Client: What surface of the target does the binder cover?

Consultant: A largely hydrophobic, helical face of an Abi family protein from Paraburkholderia polaris, with charged residues scattered around it. The binder, a 66-residue minibinder, lays three helices across that face. All structures and binding outcomes here are computed, not measured.

Client: This is the target sequence: MDDFQDGATFRLAVDFYDFDRALRLLVLDAIERIEVAVRVDVAHLLGRRHRLAHECAVLLDARFQHAERLKRYNDGVQKKAKEDFVAHHIQRYAGRMPIWVATETWDFGLLSKFYAGMKYGDQGRIAQCYGVDGPTLESRLRALNFVRNVSAHHSRL

And this is the starting binder: MKKEIMKAAVEFFKQEIIKAMADDDDDDDDDDREKTVNDILFLIAIYGPKSPYAKEFFNFFAELLR

A model of the two together, with the target as the first chain:
């Protein structure tokens, strides 16, 4: 019987788990920093045009189903209405939160899809802050959402 | 030994991301998806370090992606 060989195999498995966990936590933190920056840029760019810009289809790309996106946003707000932060904002704004408040209720997936539904020129204005064009940032936000979901959902072999 | 385990963990993580992206869309090229994943992980490594502990992981990660 060779318990030391089993112990070495166990150590390798523990080391793999530790590195995997640490990597995922660092990735989630980096994605959060990007998410906050993009959220602020979207709210600032559109909010100066209309305080409810996220509900104004005319400010967004006509090719997208904005009625369905608005429904997803409204459904998300109702599901989060029990949270103290969301409940406070609903009461304060009579259920119609301005865009700089509304974006605080969005998850990354909704932010990514909202950016994808923005007009080409507005995408470009935001993307230049990151040194890329609008379609590139759109693709990277979509990819970051997958990375975030994988990092948060720890599927193990 | 530790560097080999770290490389394995990073590669496993990359393949999970590539698989998740492929399951979502039927028109993607596998080579384009891997390049996109590598670009995104590189950007995360650049923006991510918050602590001395994290710098070693991100430096190793950035080297692996280059």
């Amino acid at each position: 019987m060779d318990d030391f060989q089993d112990g070495a195999t166990f150590r390798l498995a523990v080391d793999f788990y530790d590195f995997d966990r640490a990597l995922r936590l660092l990735v989630l933190d980096a994605i959060e920093r990007i998410e906050v920056a993009v959220r602020v840029d979207v709210a600032h760019l559109l909010g100066r045009r209309h305080r409810l810009a996220h509900e104004c289809a005319v400010l967004l790309d006509a090719r997208f189903q904005h009625a369905e996106r608005l429904k997803r946003y409204n459904d998300g707000v109702q599901k989060k209405a029990k949270e103290d932060f969301v409940a406070h904002h609903i009461q304060r704004y009579a259920g119609r939160m301005p865009i700089w408040v509304a974006t605080e209720t969005w998850d990354f997936g909704l932010l990514s899809k909202f950016y994808a539904g923005m007009k080409y020129g507005d995408q470009g204005r935001i993307a230049q802050c990151y040194g890329v064009d609008g379609p590139t940032l759109e693709s990277r936000l979509r990819a970051l959402n997958f990375v975030r979901n994988v990092s948060a959902h720890h599927s193990r072999l | 030994m530790k560097k080999e385990i770290m490389k394995a963990a990073v590669e496993f993580f990359k393949q999970e991301i590539i698989k998740a992206m492929a399951d979502d869309d039927d028109d993607d090229d596998d080579d384009d998806r891997e390049k996109t994943v590598n670009d995104i992980l590189f950007l995360i490594a650049i923006y991510g370090p918050k602590s001395p502990y994290a710098k070693e992981f991100f430096n190793f990660f950035a080297e692996l992606l280059r």

The first step is Y47Q. What happens?

Consultant: The modelled interface improves. Tyr47, in the binder's second helix, rests against target Ile34, whereas glutamine only grazes it. Meanwhile, binder Ala9 and Val10 gain contact with target Phe19, so the benefit may come from a shift in seating. This becomes the running best.

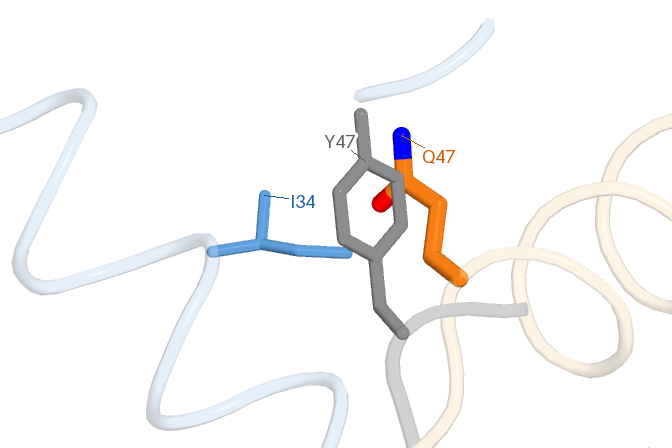
Y47Q beside target Ile34, with the old side chain gray, the new one orange and target residues blue. These views use one predicted model apiece and draw its polar contacts as dashes; only those that persist from model to model count as bonds in the text.

Client: What about F13W, in the first helix?

Consultant: It is predicted to be severely damaging. Binder Phe13 nestles among target Leu23, Arg24, Val27 and Val150, and with tryptophan the binder has no reliable placement. The larger ring probably does not fit, and phenylalanine stays.

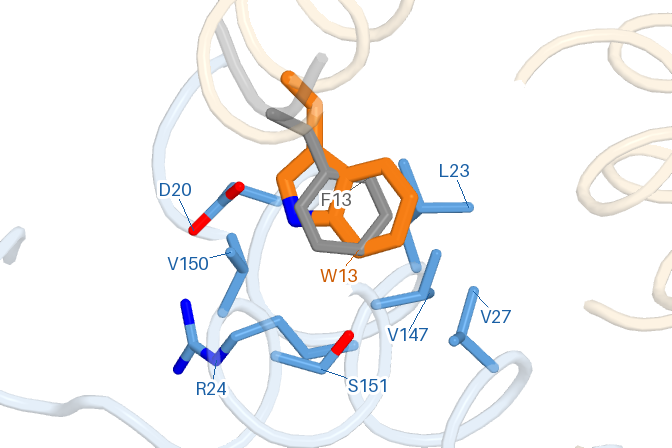
F13W among target Leu23, Arg24, Val27 and Val150.

Client: How do M21L, D26W, F58V and F61I fare together?

Consultant: They are predicted to impair binding and are dropped. Binder Met21, Phe58 and Phe61 cover target Phe146, Leu26 and Leu23 respectively, while binder Asp26 sits in a loop without a regular partner. The variant's position is uncertain. Shrinking two aromatic residues could leave gaps, but no single substitution can be blamed.

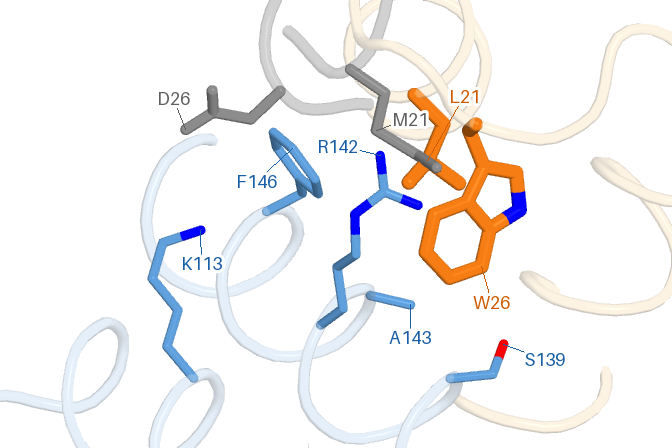
M21L and D26W, with target Arg142, Ala143 and Phe146.

Client: Next come I5L, F12R, T36E and I40T.

Consultant: The modelled interface improves greatly, giving a new running best. In the binder's first helix, Leu5 keeps target Asp15 and Phe16 but lets go of Leu12, and Arg12 still lies against target Phe16. In its second, Glu36 hydrogen-bonds to target Ser139, while Thr40 keeps target Ala143 and Leu144 but releases Arg140. That arginine now forms a salt bridge with binder Asp39. Better polar pairing is a plausible reason, though the credit belongs to the group.

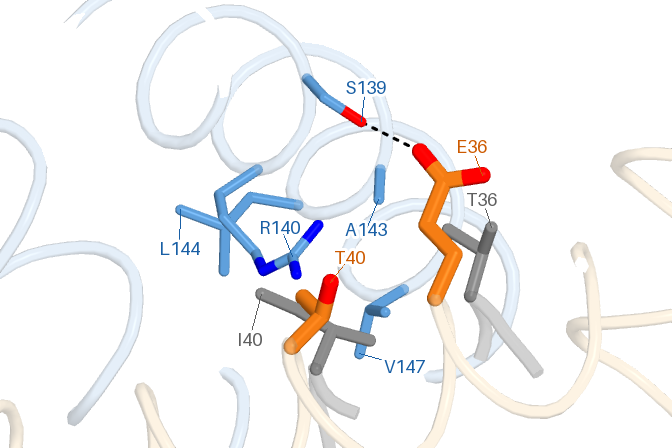
I40T and T36E near target Ser139, Arg140, Ala143 and Leu144.

Client: And D39E with L41N, both in the second helix?

Consultant: Binding is predicted to suffer badly, so neither is kept. Binder Asp39 pairs with target Arg140 and binder Leu41 touches target Val147, but the variant finds no convincing arrangement. Glutamate preserves the charge while changing its reach, and asparagine puts a polar group in a greasy spot. Either could matter.

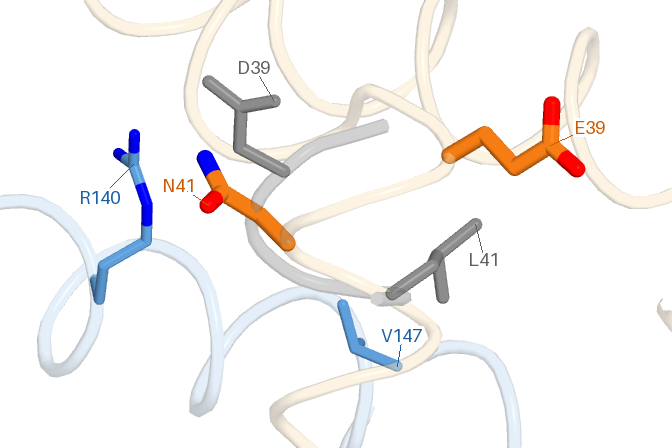
L41N and D39E, overlaid on the earlier design's pose, with target Arg140 and Val147.

Client: What do M6R, M21Q, Q47N and F61L do?

Consultant: The modelled interface deteriorates sharply, and the set is discarded. In the running best, Met6 meets target Phe19, Met21 target Phe146, Gln47 target Ile34 and Tyr130, and Phe61 target Leu23. No dependable complex emerges for the variant. Making the methionines polar and shortening the other two may remove too much hydrophobic cover.

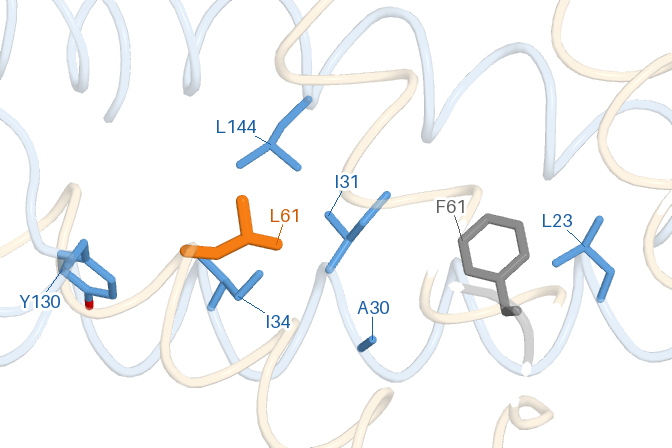
F61L, overlaid on the earlier design's pose, with target residues including Leu23 and Ile31.

Client: Suppose the binder takes T40I and Q47F.

Consultant: That pair is predicted to be very damaging and is left behind. Binder Ile40 regains target Arg140, while binder Phe47 keeps target Ile34 but loses Tyr130. Binder Ala9 and Val10 also leave target Phe19. Both substitutions reverse the polar direction of earlier gains, suggesting that more hydrophobicity is not automatically helpful here.

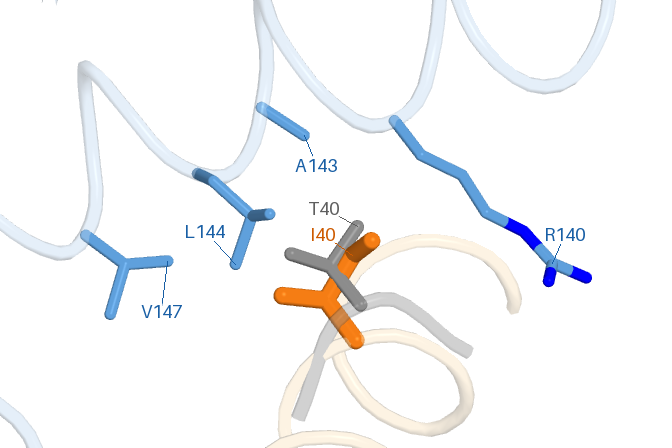
T40I with target Arg140, Ala143, Leu144 and Val147.

Client: What of S51I, in the loop before the third helix?

Consultant: It is predicted to be tolerated, with no clear gain. Binder Ser51 has no lasting partner, whereas isoleucine reaches target Asp29, Ala30 and Arg33. However, binder Lys50 loses target Arg33 and binder Phe58 loses target Val27, so gains and losses may cancel. The running best keeps serine.

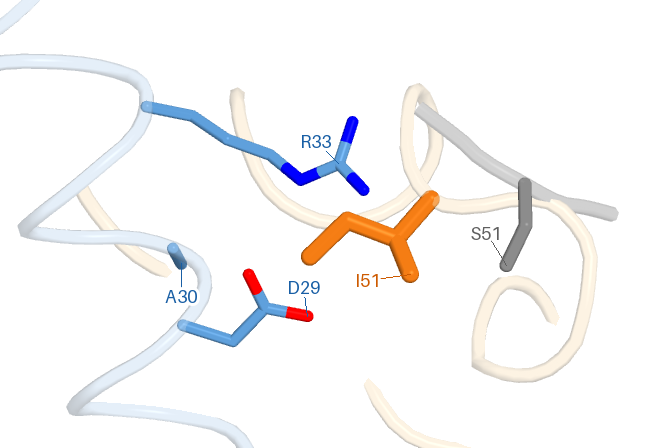
S51I beside target Asp29, Ala30 and Arg33.

Client: How about M1S and L43F?

Consultant: They are predicted to improve binding, and both join the running best. Binder residue 1 stays clear of the target either way. Binder Leu43 touches target Tyr130 and Arg140, and phenylalanine extends this to Ile34 and Leu137. Binder Gln47 also gains a hydrogen bond to the backbone of target Tyr130. The ring filling a hydrophobic hollow is the likelier cause, although it is not tested alone.

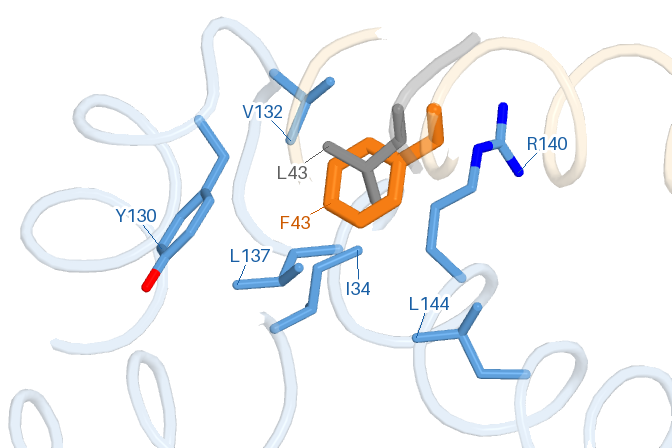
L43F among target Ile34, Tyr130, Leu137 and Arg140.

Client: Do D26E and D32E change anything?

Consultant: The modelled interface is essentially unchanged, so the aspartates remain. Neither binder position engages the target before or after, and both keep their charge. A salt bridge between binder Arg12 and target Asp20 disappears at no evident cost.

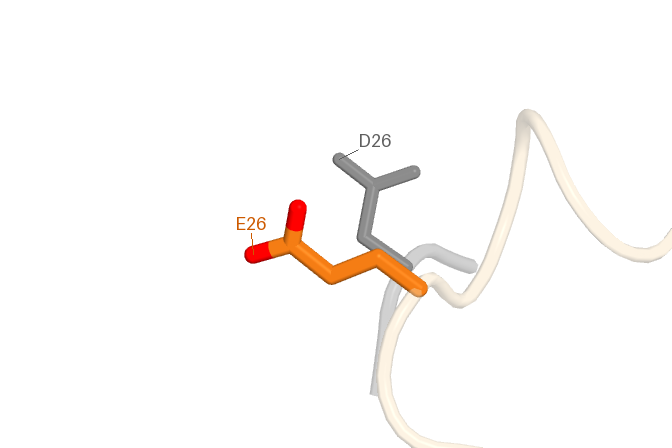
D26E, with no target residue close enough to be drawn.

Client: The next step combines L5F, F13M, A20G and F57Y.

Consultant: Predicted binding falls steeply, and none is carried forward. Binder Phe5 loses target Phe16, and Met13 keeps target Leu23, Arg24 and Val27 but misses Val150 and Ser151. Binder Gly20 gives up a faint touch on target Val150, while Tyr57 retains its neighbours. An underfilled pocket at 13 may contribute, as may glycine loosening the first helix or the added hydroxyl at 57.

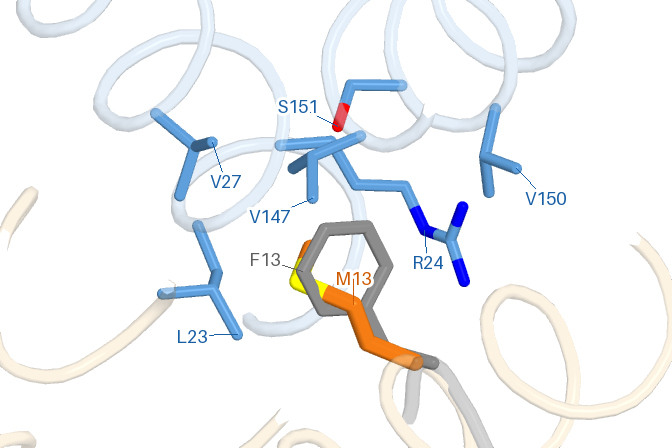
F13M with target Leu23, Arg24, Val27, Val150 and Ser151.

Client: And K55R alongside F57Y, in the third helix?

Consultant: The modelled interface deteriorates, leaving the running best as it is. Binder residue 55 is away from the target as lysine or arginine. Binder Tyr57 keeps target Phe19, Leu23 and Leu26 and adds Ala22, so the contacts do not explain the decline. A hydroxyl may be unwelcome on so nonpolar a patch.

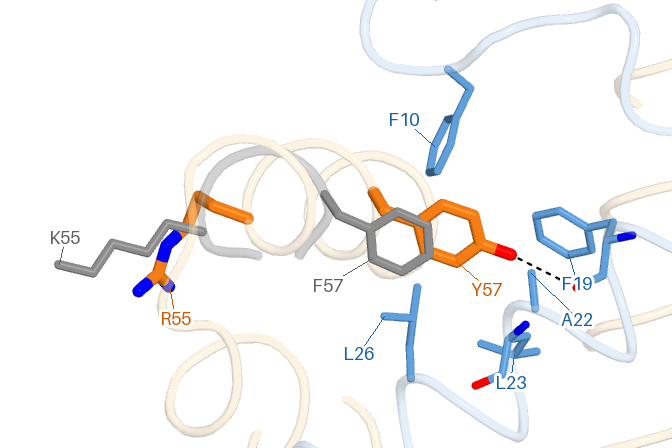
F57Y and K55R, with target Phe19, Ala22, Leu23 and Leu26.

Client: What if S51I is paired with A54G?

Consultant: The combination is predicted to impair binding and is set aside. Binder Ile51 reaches target Ala30 and Arg33, while Gly54 loses alanine's light contact with target Leu26. Since S51I alone is neutral on an earlier running best, suspicion falls on glycine, which tends to destabilize helices.

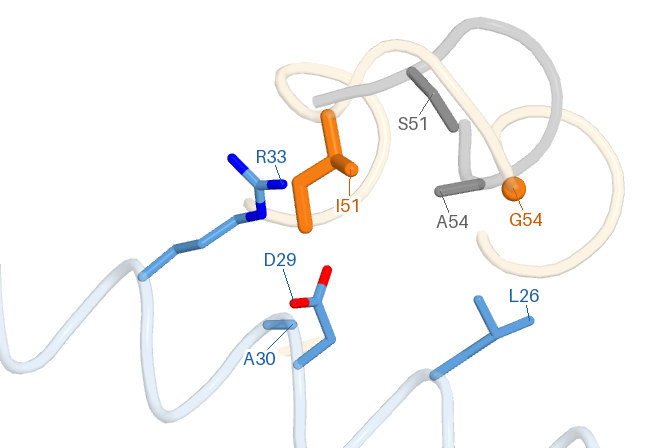
S51I and A54G near target Leu26, Ala30 and Arg33.

Client: How does A8L fare?

Consultant: It is predicted to be tolerated, without advantage, and is not adopted. Alanine and leucine at this first-helix position both merely brush target Phe16, so the extra bulk apparently finds nothing to fill.

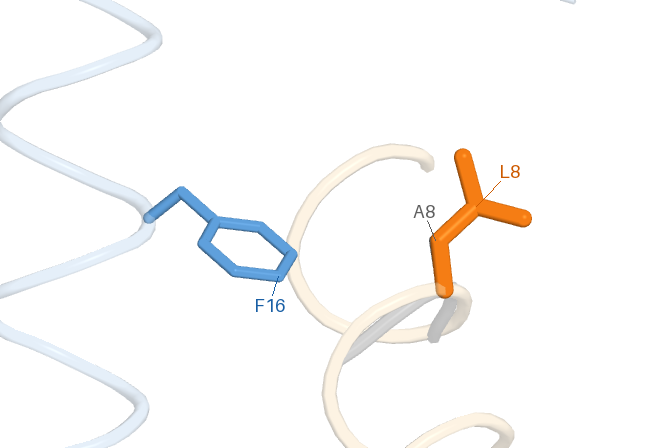
A8L beside target Phe16.

Client: What about F13L with F43W?

Consultant: The prediction is for impaired binding, so both phenylalanines stay. Binder Leu13 holds target Leu23 and Arg24 but loses Val27, Val150 and Ser151. Binder Trp43 keeps the old contacts, adds target Leu144 and hydrogen-bonds to the backbone of target Tyr130, yet binder Asp39 loses its salt bridge to target Arg140. The emptier pocket at 13 may outweigh any gain, but tryptophan could also carry a cost.

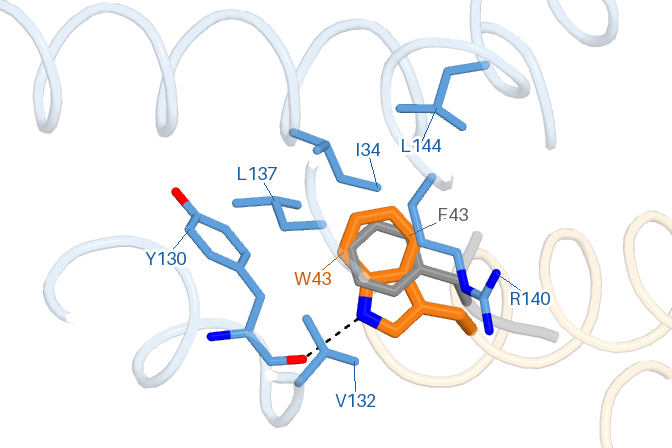
F43W among target Ile34, Tyr130, Leu137, Arg140 and Leu144.

Client: And L5Y?

Consultant: The modelled interface holds about level, and leucine is retained. Tyrosine at binder position 5 meets the same target residues, Leu12, Asp15 and Phe16. This spot near the start of the helix seems to have room for a ring without rewarding it.

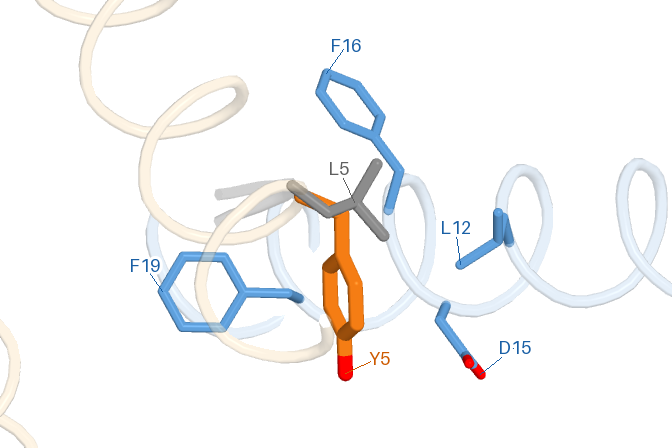
L5Y with target Leu12, Asp15, Phe16 and Phe19.

Client: What does F57Y do by itself?

Consultant: It is predicted to be highly damaging and is rejected. Binder Phe57 spans target Phe19, Leu23 and Leu26, whereas tyrosine here keeps only Leu26. Every variant carrying Tyr57 fares worse, even when those contacts survive, which suggests a cost for placing a hydroxyl among hydrophobic side chains.

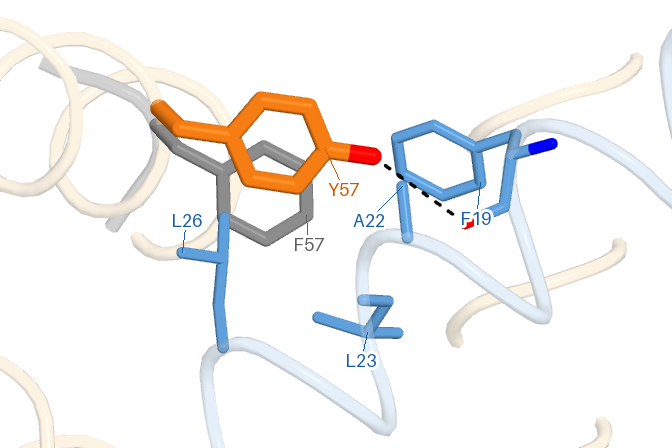
F57Y with target Phe19, Ala22, Leu23 and Leu26.

Client: What happens with E16K and F58E?

Consultant: The modelled interface deteriorates markedly, and the running best stands. Binder Glu16 forms a salt bridge with target Arg24; lysine still touches target Val150 but loses that pairing and brings a like charge. Binder Phe58 covers target Leu26, Val27 and Ala30, all of which glutamate abandons. Both losses are plausible causes, and this step cannot separate them.

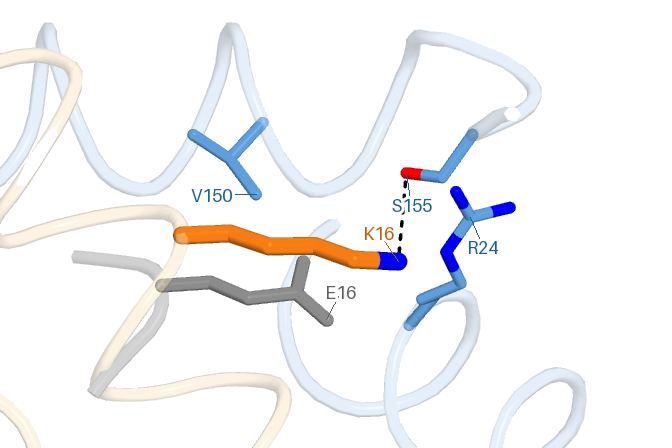
E16K near target Arg24, Val150 and Ser155.

Client: Which design comes out best overall?

Consultant: The one carrying M1S, I5L, F12R, T36E, I40T, L43F and Y47Q. Its interface is confidently modelled, and it is predicted to bind far better than the start.

Its sequence is: SKKELMKAAVERFKQEIIKAMADDDDDDDDDDREKEVNDTLFFIAIQGPKSPYAKEFFNFFAELLR

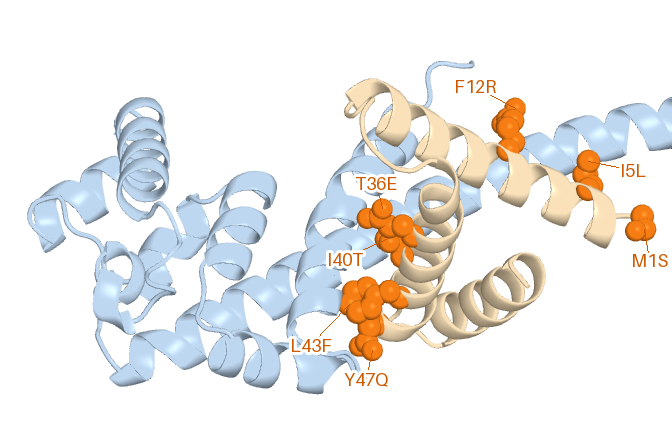
The final complex, with the target pale blue, the binder pale orange and side chains that differ from the start as orange spheres.

Client: So what does this target want from a binder?

Consultant: The predictions favor well-fitted phenylalanines on its hydrophobic patches. Binder Phe13 sits between target Leu23, Val27 and Val150, and Phe43 reaches target Ile34, Tyr130 and Leu137. Binder Phe57, Phe58 and Phe61 cover the strip from target Phe19 to Ala30, while binder Met21 lies on target Phe146.

Around these, they favor matched polar groups: binder Glu16 and Asp39 opposite target Arg24 and Arg140, Glu36 by target Ser139, a small Thr40, and Gln47 by the backbone of target Tyr130. Much of that evidence comes from grouped substitutions, so individual contributions are uncertain. Binder positions 5, 8, 26, 32 and 51 look more forgiving.

The clearest things to avoid in the binder are tryptophan at 13 and tyrosine at 57. Less directly, the predictions disfavor smaller side chains at 13, glycine within the helices, a positive charge facing target Arg24, and polar replacements for the residues covering the hydrophobic patches.